Side-chain swaps in a minibinder against a Flavobacterium T9SS sorting domain protein

The target was a T9SS type A sorting domain-containing protein from an unclassified Flavobacterium.

Target sequence, possibly one domain of the protein: MVPNPVQTTLSLFLSKAEPKQMIIYNASGQIVFKGDYQNSIDVSVWASGLYFIQVETNGIVLNAKFVKK

Starting minibinder: SPSRRRRYLILGFALANLGGGYNYALLESDEEATREELREMLRELRELARNNPEARDVIMEAIREVEEALREVEEEEQQ

The predicted pose of the binder on its target:
């Protein structure tokens, strides 16, 4: 069996922020990740589609959306 | 097409390695970004591109987006 390359990772790079919590939703509004901020998340099992990221910092919520292919 | 894009505060960049390519997203707030904040983000993205050659093309796309936002801020300040 050929080893399965598990190289699907969401990496976050923040500038001068103090992140505390993060939530990621899929396009249907379902939470696929919720918890303490992580700068790297394995997304290999996530379905292809649009995702929304929310990172709560000290008083500011940062938002992004990305497409997993 | 005229974007309804406002120049948002950008404090981060997300890079997704999706098994055969990279994707990106800018981490933005609802707050308006200053010229200074956009320039700082550009410096960080350029450094990131230098340090991650395998994702350079994707990071360059993000750089172009931030450069567009910076241009919009600069045009508004010259009115």
């Amino acid at each position: 069996m050929v080893p399965n390359p598990v190289q699907t990772t969401l990496s976050l790079f923040l500038s001068k922020a103090e992140p505390k919590q993060m939530i990621i939703y899929n396009a249907s509004g379902q939470i696929v990740f919720k918890g303490d901020y992580q700068n790297s998340i394995d997304v290999s099992v996530w379905a292809s589609g649009l995702y929304f990221i929310q990172v709560e910092t000290n008083g500011i919520v940062l938002n992004a959306k990305f497409v997993k292919k | 097409s005229p974007s309804r894009r406002r120049r948002y505060l950008i404090l981060g960049f997300a890079l997704a390695n999706l098994g055969g390519g990279y994707n990106y997203a800018l981490l933005e707030s609802d707050e308006e970004a200053t010229r200074e904040e956009l320039r700082e983000m550009l410096r960080e993205l350029r450094e990131l591109a230098r340090n991650n050659p395998e994702a350079r093309d994707v990071i360059m796309e993000a750089i172009r987006e931030v450069e567009e936002a910076l241009r919009e801020v600069e045009e508004e300040e010259q009115q």

All structures and binding effects here are computed predictions, and only experiments could confirm them.

The first mutant combined A16K in the binder's first strand with E28K in its second. Neither old residue had assignable contacts, because the starting design could not be placed reliably on the target. The pair was predicted to bind worse. Its placement was also uncertain, leaving no structural explanation.

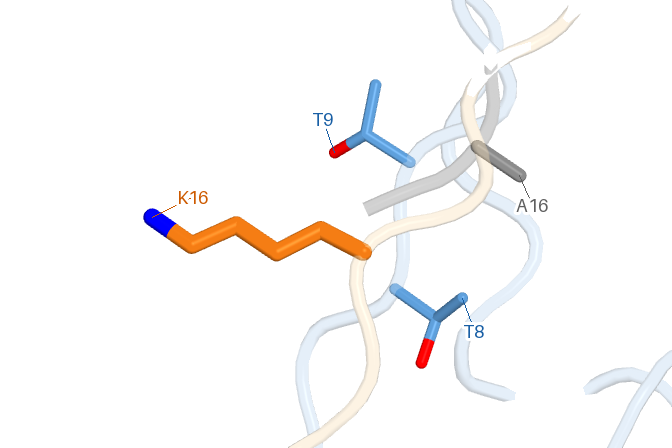
A16K near target T8 and T9, with the old binder overlaid on the new pose, the old side chain gray, the new one orange and target residues blue. Each close-up shows one of several predicted models, with close polar atoms joined by dashes; a bond that most other predictions lack is treated as absent in the text.

S29L replaced a small polar loop residue, whose partners were unknown, with a hydrophobic one. The swap was predicted to be harmful, and no dependable pose emerged to show why.

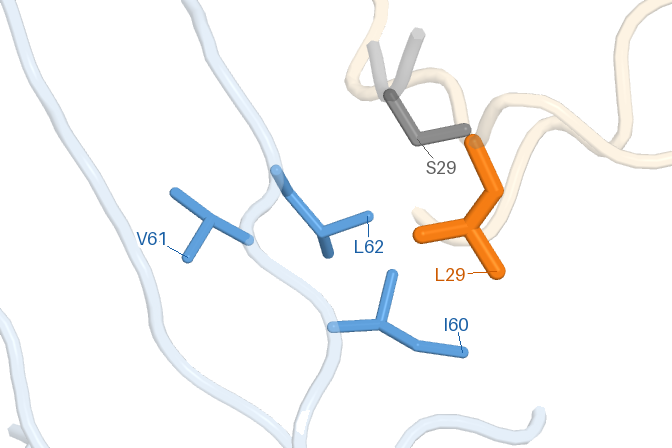
S29L beside target I60, V61 and L62.

L11P and G12A in the first strand were tried with L27F in the second, again with no contacts to go on. Together they were predicted to be roughly neutral. Proline usually disrupts a strand, but a binder without a settled pose may have had little to lose.

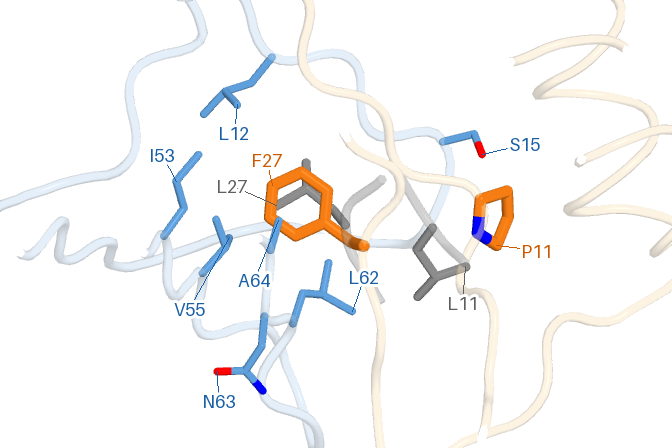
L27F and L11P with target residues including L12, S15, V55 and L62.

A25L enlarged a second-strand side chain with no established partner. This mutant was a poorer predicted binder, for reasons its uncertain placement could not reveal. The starting design remained the current lead.

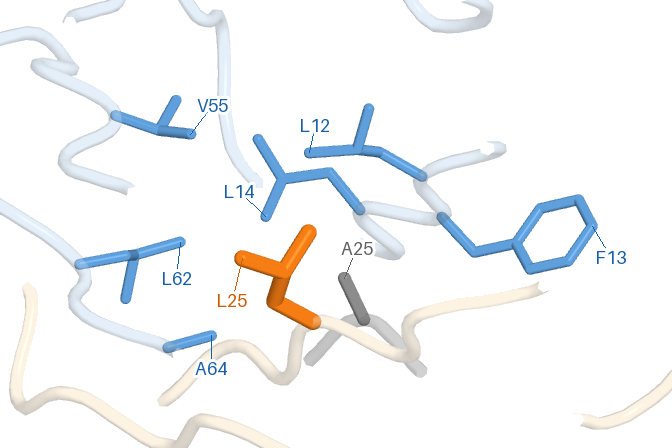
A25L near target L12, F13, L14 and V55, with the old binder overlaid on the new pose.

L18F and E28F put an aromatic ring on each strand, while E44G removed a side chain from the first helix. None of the old residues had a trustworthy contact. The combination was predicted to be deleterious, and the binder still had no clear place on the target.

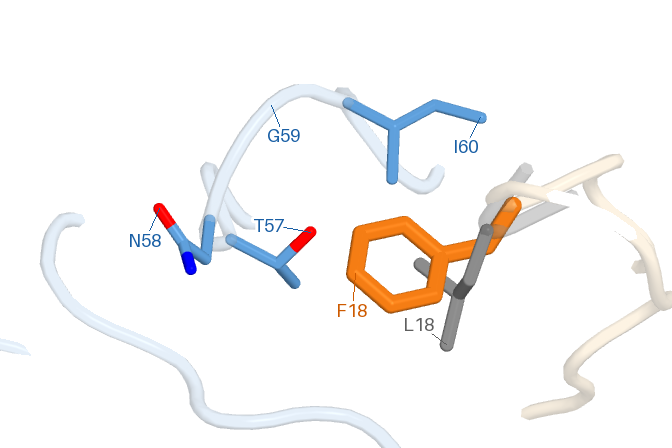
L18F near target T57, N58, G59 and I60, with the old binder overlaid on the new pose.

A16I in the first strand came with N52H in a loop, both at positions without known partners. This mutant was predicted to bind far better and became the current lead. It had a well-defined pose, in which binder I16 packed against target L10 and F66 and binder H52 grazed target F13. Isoleucine plausibly anchored the strand on a hydrophobic patch that alanine was too small to cover and lysine too polar to suit, although neither swap was tested alone.

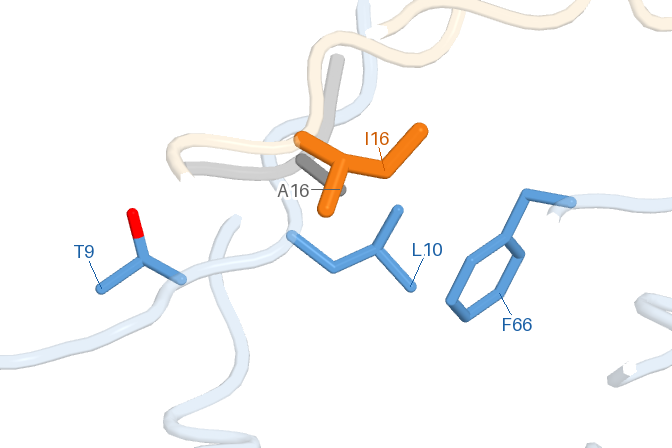
A16I with target T9, L10 and F66.

L38Y changed a first-helix residue that had no consistent contact with the target. The result was a far better predicted binder, so the swap was kept alongside A16I and N52H. The tyrosine made no lasting contact either, but binder E40 gained a salt bridge to target K16. The effect may have been indirect, perhaps through a shift in how the helix sat.

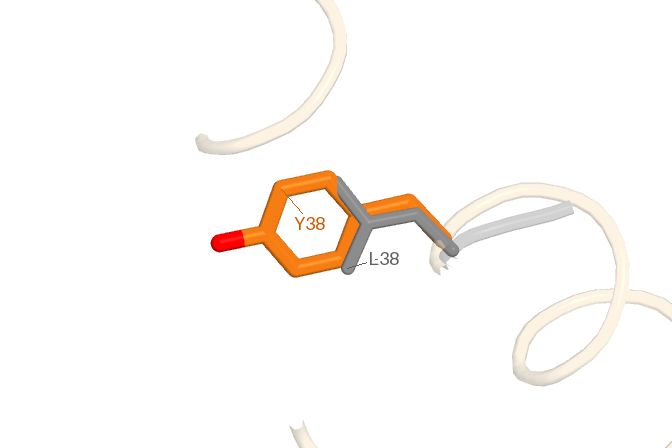
L38Y, with no target residue close enough to draw.

S29L was then tried on the current lead, where the serine lightly brushed target I60, V61 and L62. It was predicted to be very harmful. The binder lost its defined pose, suggesting that this loop needed serine's small size or polarity despite its hydrophobic neighbors.

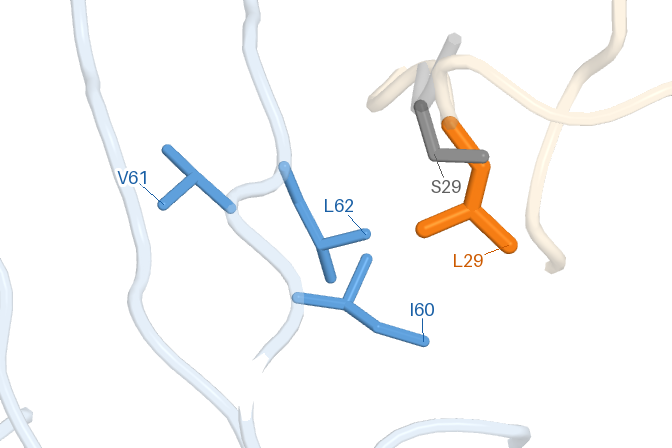
S29L next to target I60, V61 and L62.

I10P, just before the first strand, was paired with Q78A in the second helix. Neither old residue engaged the target consistently. The mutant was predicted to bind far worse. The new residues also lacked stable contacts, so the interface gave no explanation, though proline might have distorted the entry to the strand.

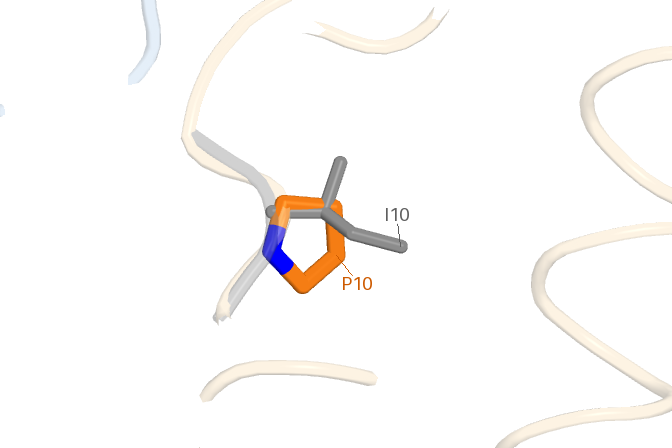
I10P, with no target residue within drawing distance.

N17Q and L27S altered both strands. Binder N17 had formed a backbone hydrogen bond with target T9, and binder L27 had rested against target L12, V55 and L62. The pair was predicted to be strongly deleterious, and no reliable pose remained. Losing leucine's hydrophobic packing seemed the likelier cause, since glutamine can make the same backbone bond, but the swaps were not separated.

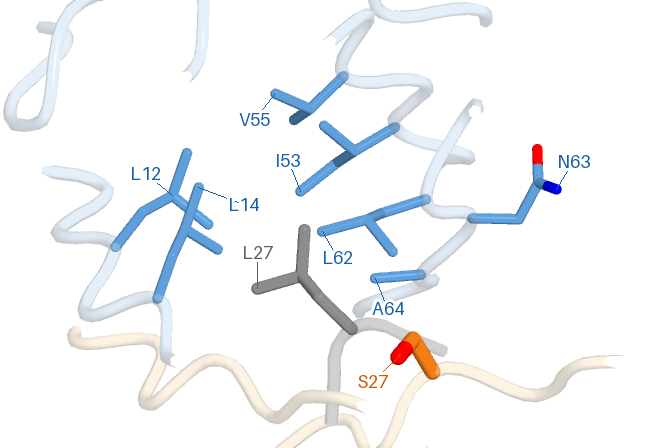
L27S with target residues including L12, V55 and L62.

I16P replaced the isoleucine lying against target L10 and F66. This made a far poorer predicted binder, which could no longer be placed with confidence. Proline lacks a backbone NH and restricts backbone geometry, so it probably disturbed the strand as well as the packing.

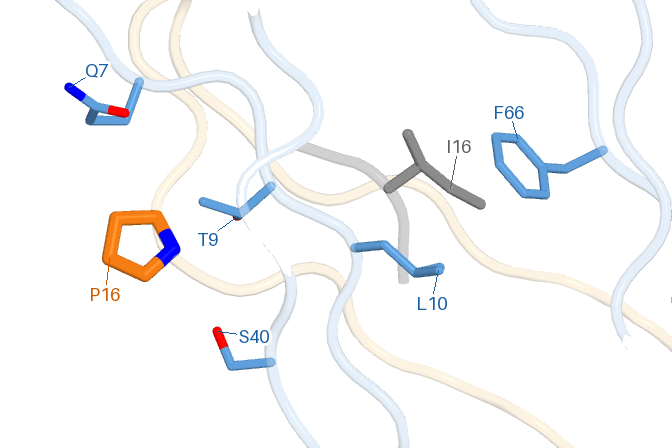
I16P near target T9, L10 and F66, with the mutant overlaid on the earlier design's pose.

R39E reversed a charge at a first-helix position with no persistent target partner. The swap was predicted to be harmless but offered no clear gain, and it was not kept. The glutamate found no partner either, which probably explained the tolerance.

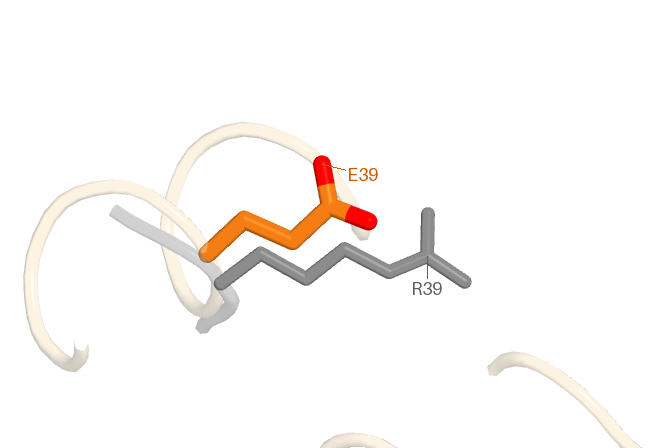
R39E, with no target residue near enough to show.

I16Y put an aromatic side chain in place of the isoleucine contacting target L10 and F66. The mutant was predicted to bind far worse, and its pose became uncertain. Tyrosine may have been too bulky for the site, or its hydroxyl too polar.

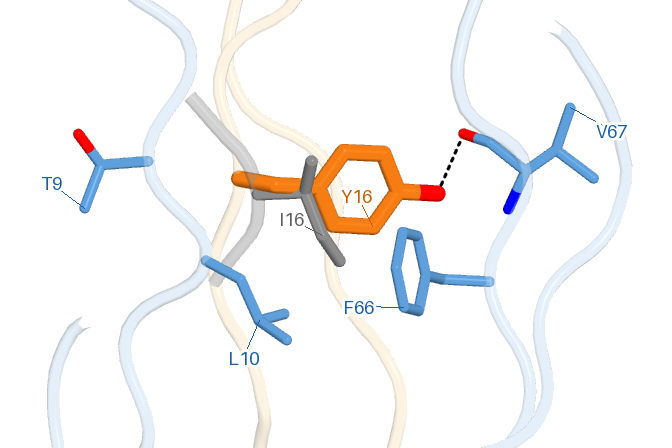
I16Y with target T9, L10, F66 and V67.

L18A, G21Q and E31L came together. Binder L18, at the end of the first strand, had leaned on target K68, binder G21 had no regular partner, and binder E31 had touched target I60 from a loop. The set was predicted to be beneficial, and all three swaps joined the current lead. Binder A18 now sat against target T8, and binder G19 gained a backbone hydrogen bond to target Q7. Binder L31 kept the contact with target I60, while binder Q21 remained unengaged. Binder L27 lost its contact with target L12, and binder E40 its salt bridge to target K16. The smaller alanine may have let the strand pairing extend, and leucine may have suited the hydrophobic target I60, but no single swap could be credited.

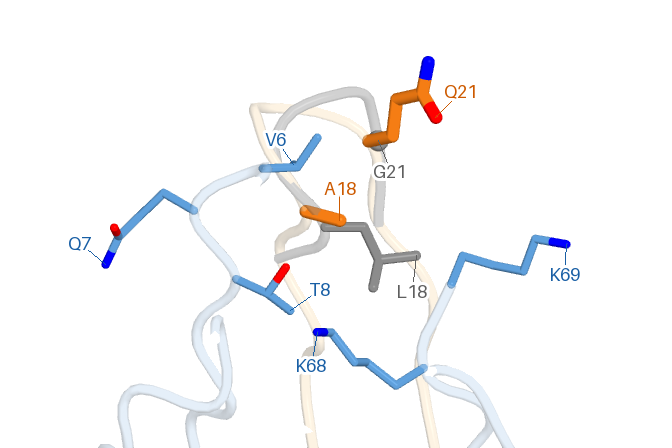
L18A and G21Q near target V6, Q7, T8, K68 and K69.

M41G removed a first-helix side chain that only just reached target S15. It was predicted to be harmful. That faint contact disappeared, though glycine's tendency to destabilize helices may have mattered more.

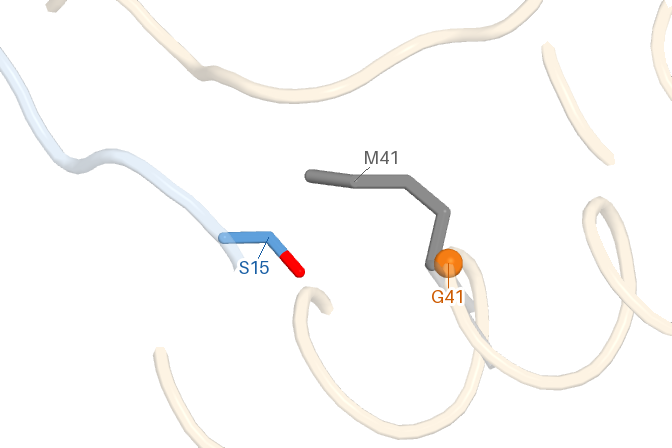
M41G beside target S15.

A18V and S29K enlarged the alanine resting on target T8 and the serine skimming target I60, V61 and L62. The resulting mutant was a far poorer predicted binder. The valine made only glancing contacts with target V6, Q7, T8 and K69, as did the lysine with target V61 and L62. Binder L27 regained target L12, but binder L31 lost target I60. Either larger residue could have prevented a close fit, consistent with the earlier results at both positions.

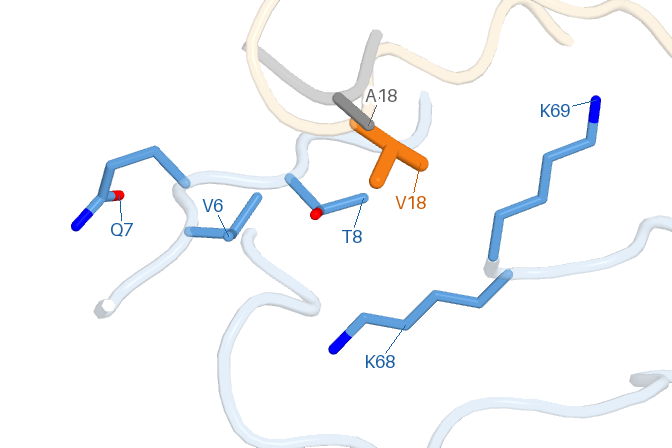
A18V among target V6, Q7, T8, K68 and K69.

L11Y and I16L both changed the first strand. Binder L11 had made a backbone hydrogen bond with target S15 and touched target L62, while binder I16 had covered target L10 and F66. The pair was predicted to be strongly deleterious. Those contacts all survived, with the tyrosine adding target K16 and the leucine adding target T8, but binder H52 lost its packing against target F13. That loss or a poorer fit of either side chain could have been responsible; the contacts did not settle it.

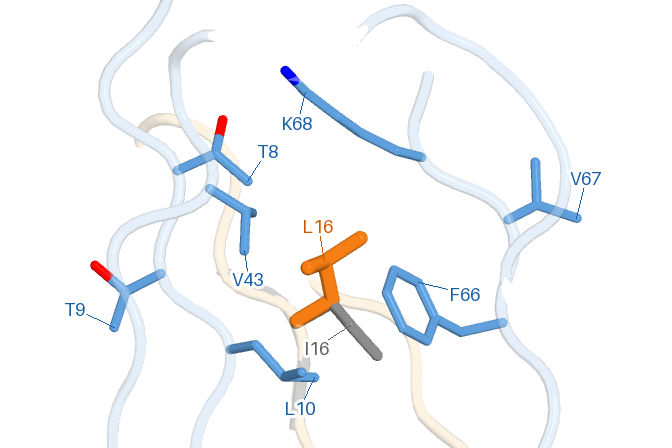
I16L with target residues including T8, L10 and F66.

The best predicted binder overall carried A16I, L18A, G21Q, E31L, L38Y and N52H. It had a confidently modelled interface and was predicted to bind far better than the start.

Final sequence: SPSRRRRYLILGFALINAGGQYNYALLESDLEATREEYREMLRELRELARNHPEARDVIMEAIREVEEALREVEEEEQQ

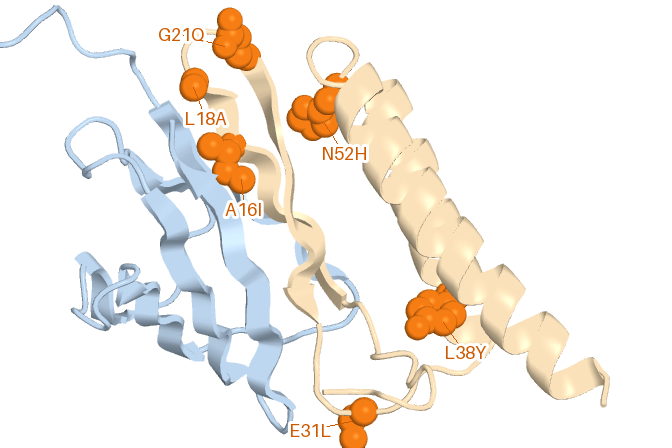
The final complex, with the target pale blue, the binder pale orange and side chains that differ from the start as orange spheres.

For this target, the predictions favored a binder that paired with its strands through backbone hydrogen bonds. Binder L11, F13, N17 and G19 bonded to target S15, F13, T9 and Q7, respectively, with binder L15 meeting target S11 midway. On the second strand, binder E28 paired with target N63, and binder N23 bonded to the backbone of target V67.

Around that framework, they favored hydrophobic side chains: isoleucine at binder position 16 against target L10 and F66, leucine at 27 against target V55 and L62, and possibly leucine at 31 against target I60. Binder F13, L15, L48 and H52 gathered around target F13, while binder E44 hydrogen-bonded to target S15. Small residues appeared preferable at binder positions 18 and 29, and tyrosine was favored at 38 despite lacking a stable target contact. The predictions argued against proline or tyrosine at binder position 16, leucine at 29 and glycine at 41. From combined swaps only, they also cautioned against proline at 10, serine at 27 and treating leucine as interchangeable with isoleucine at 16.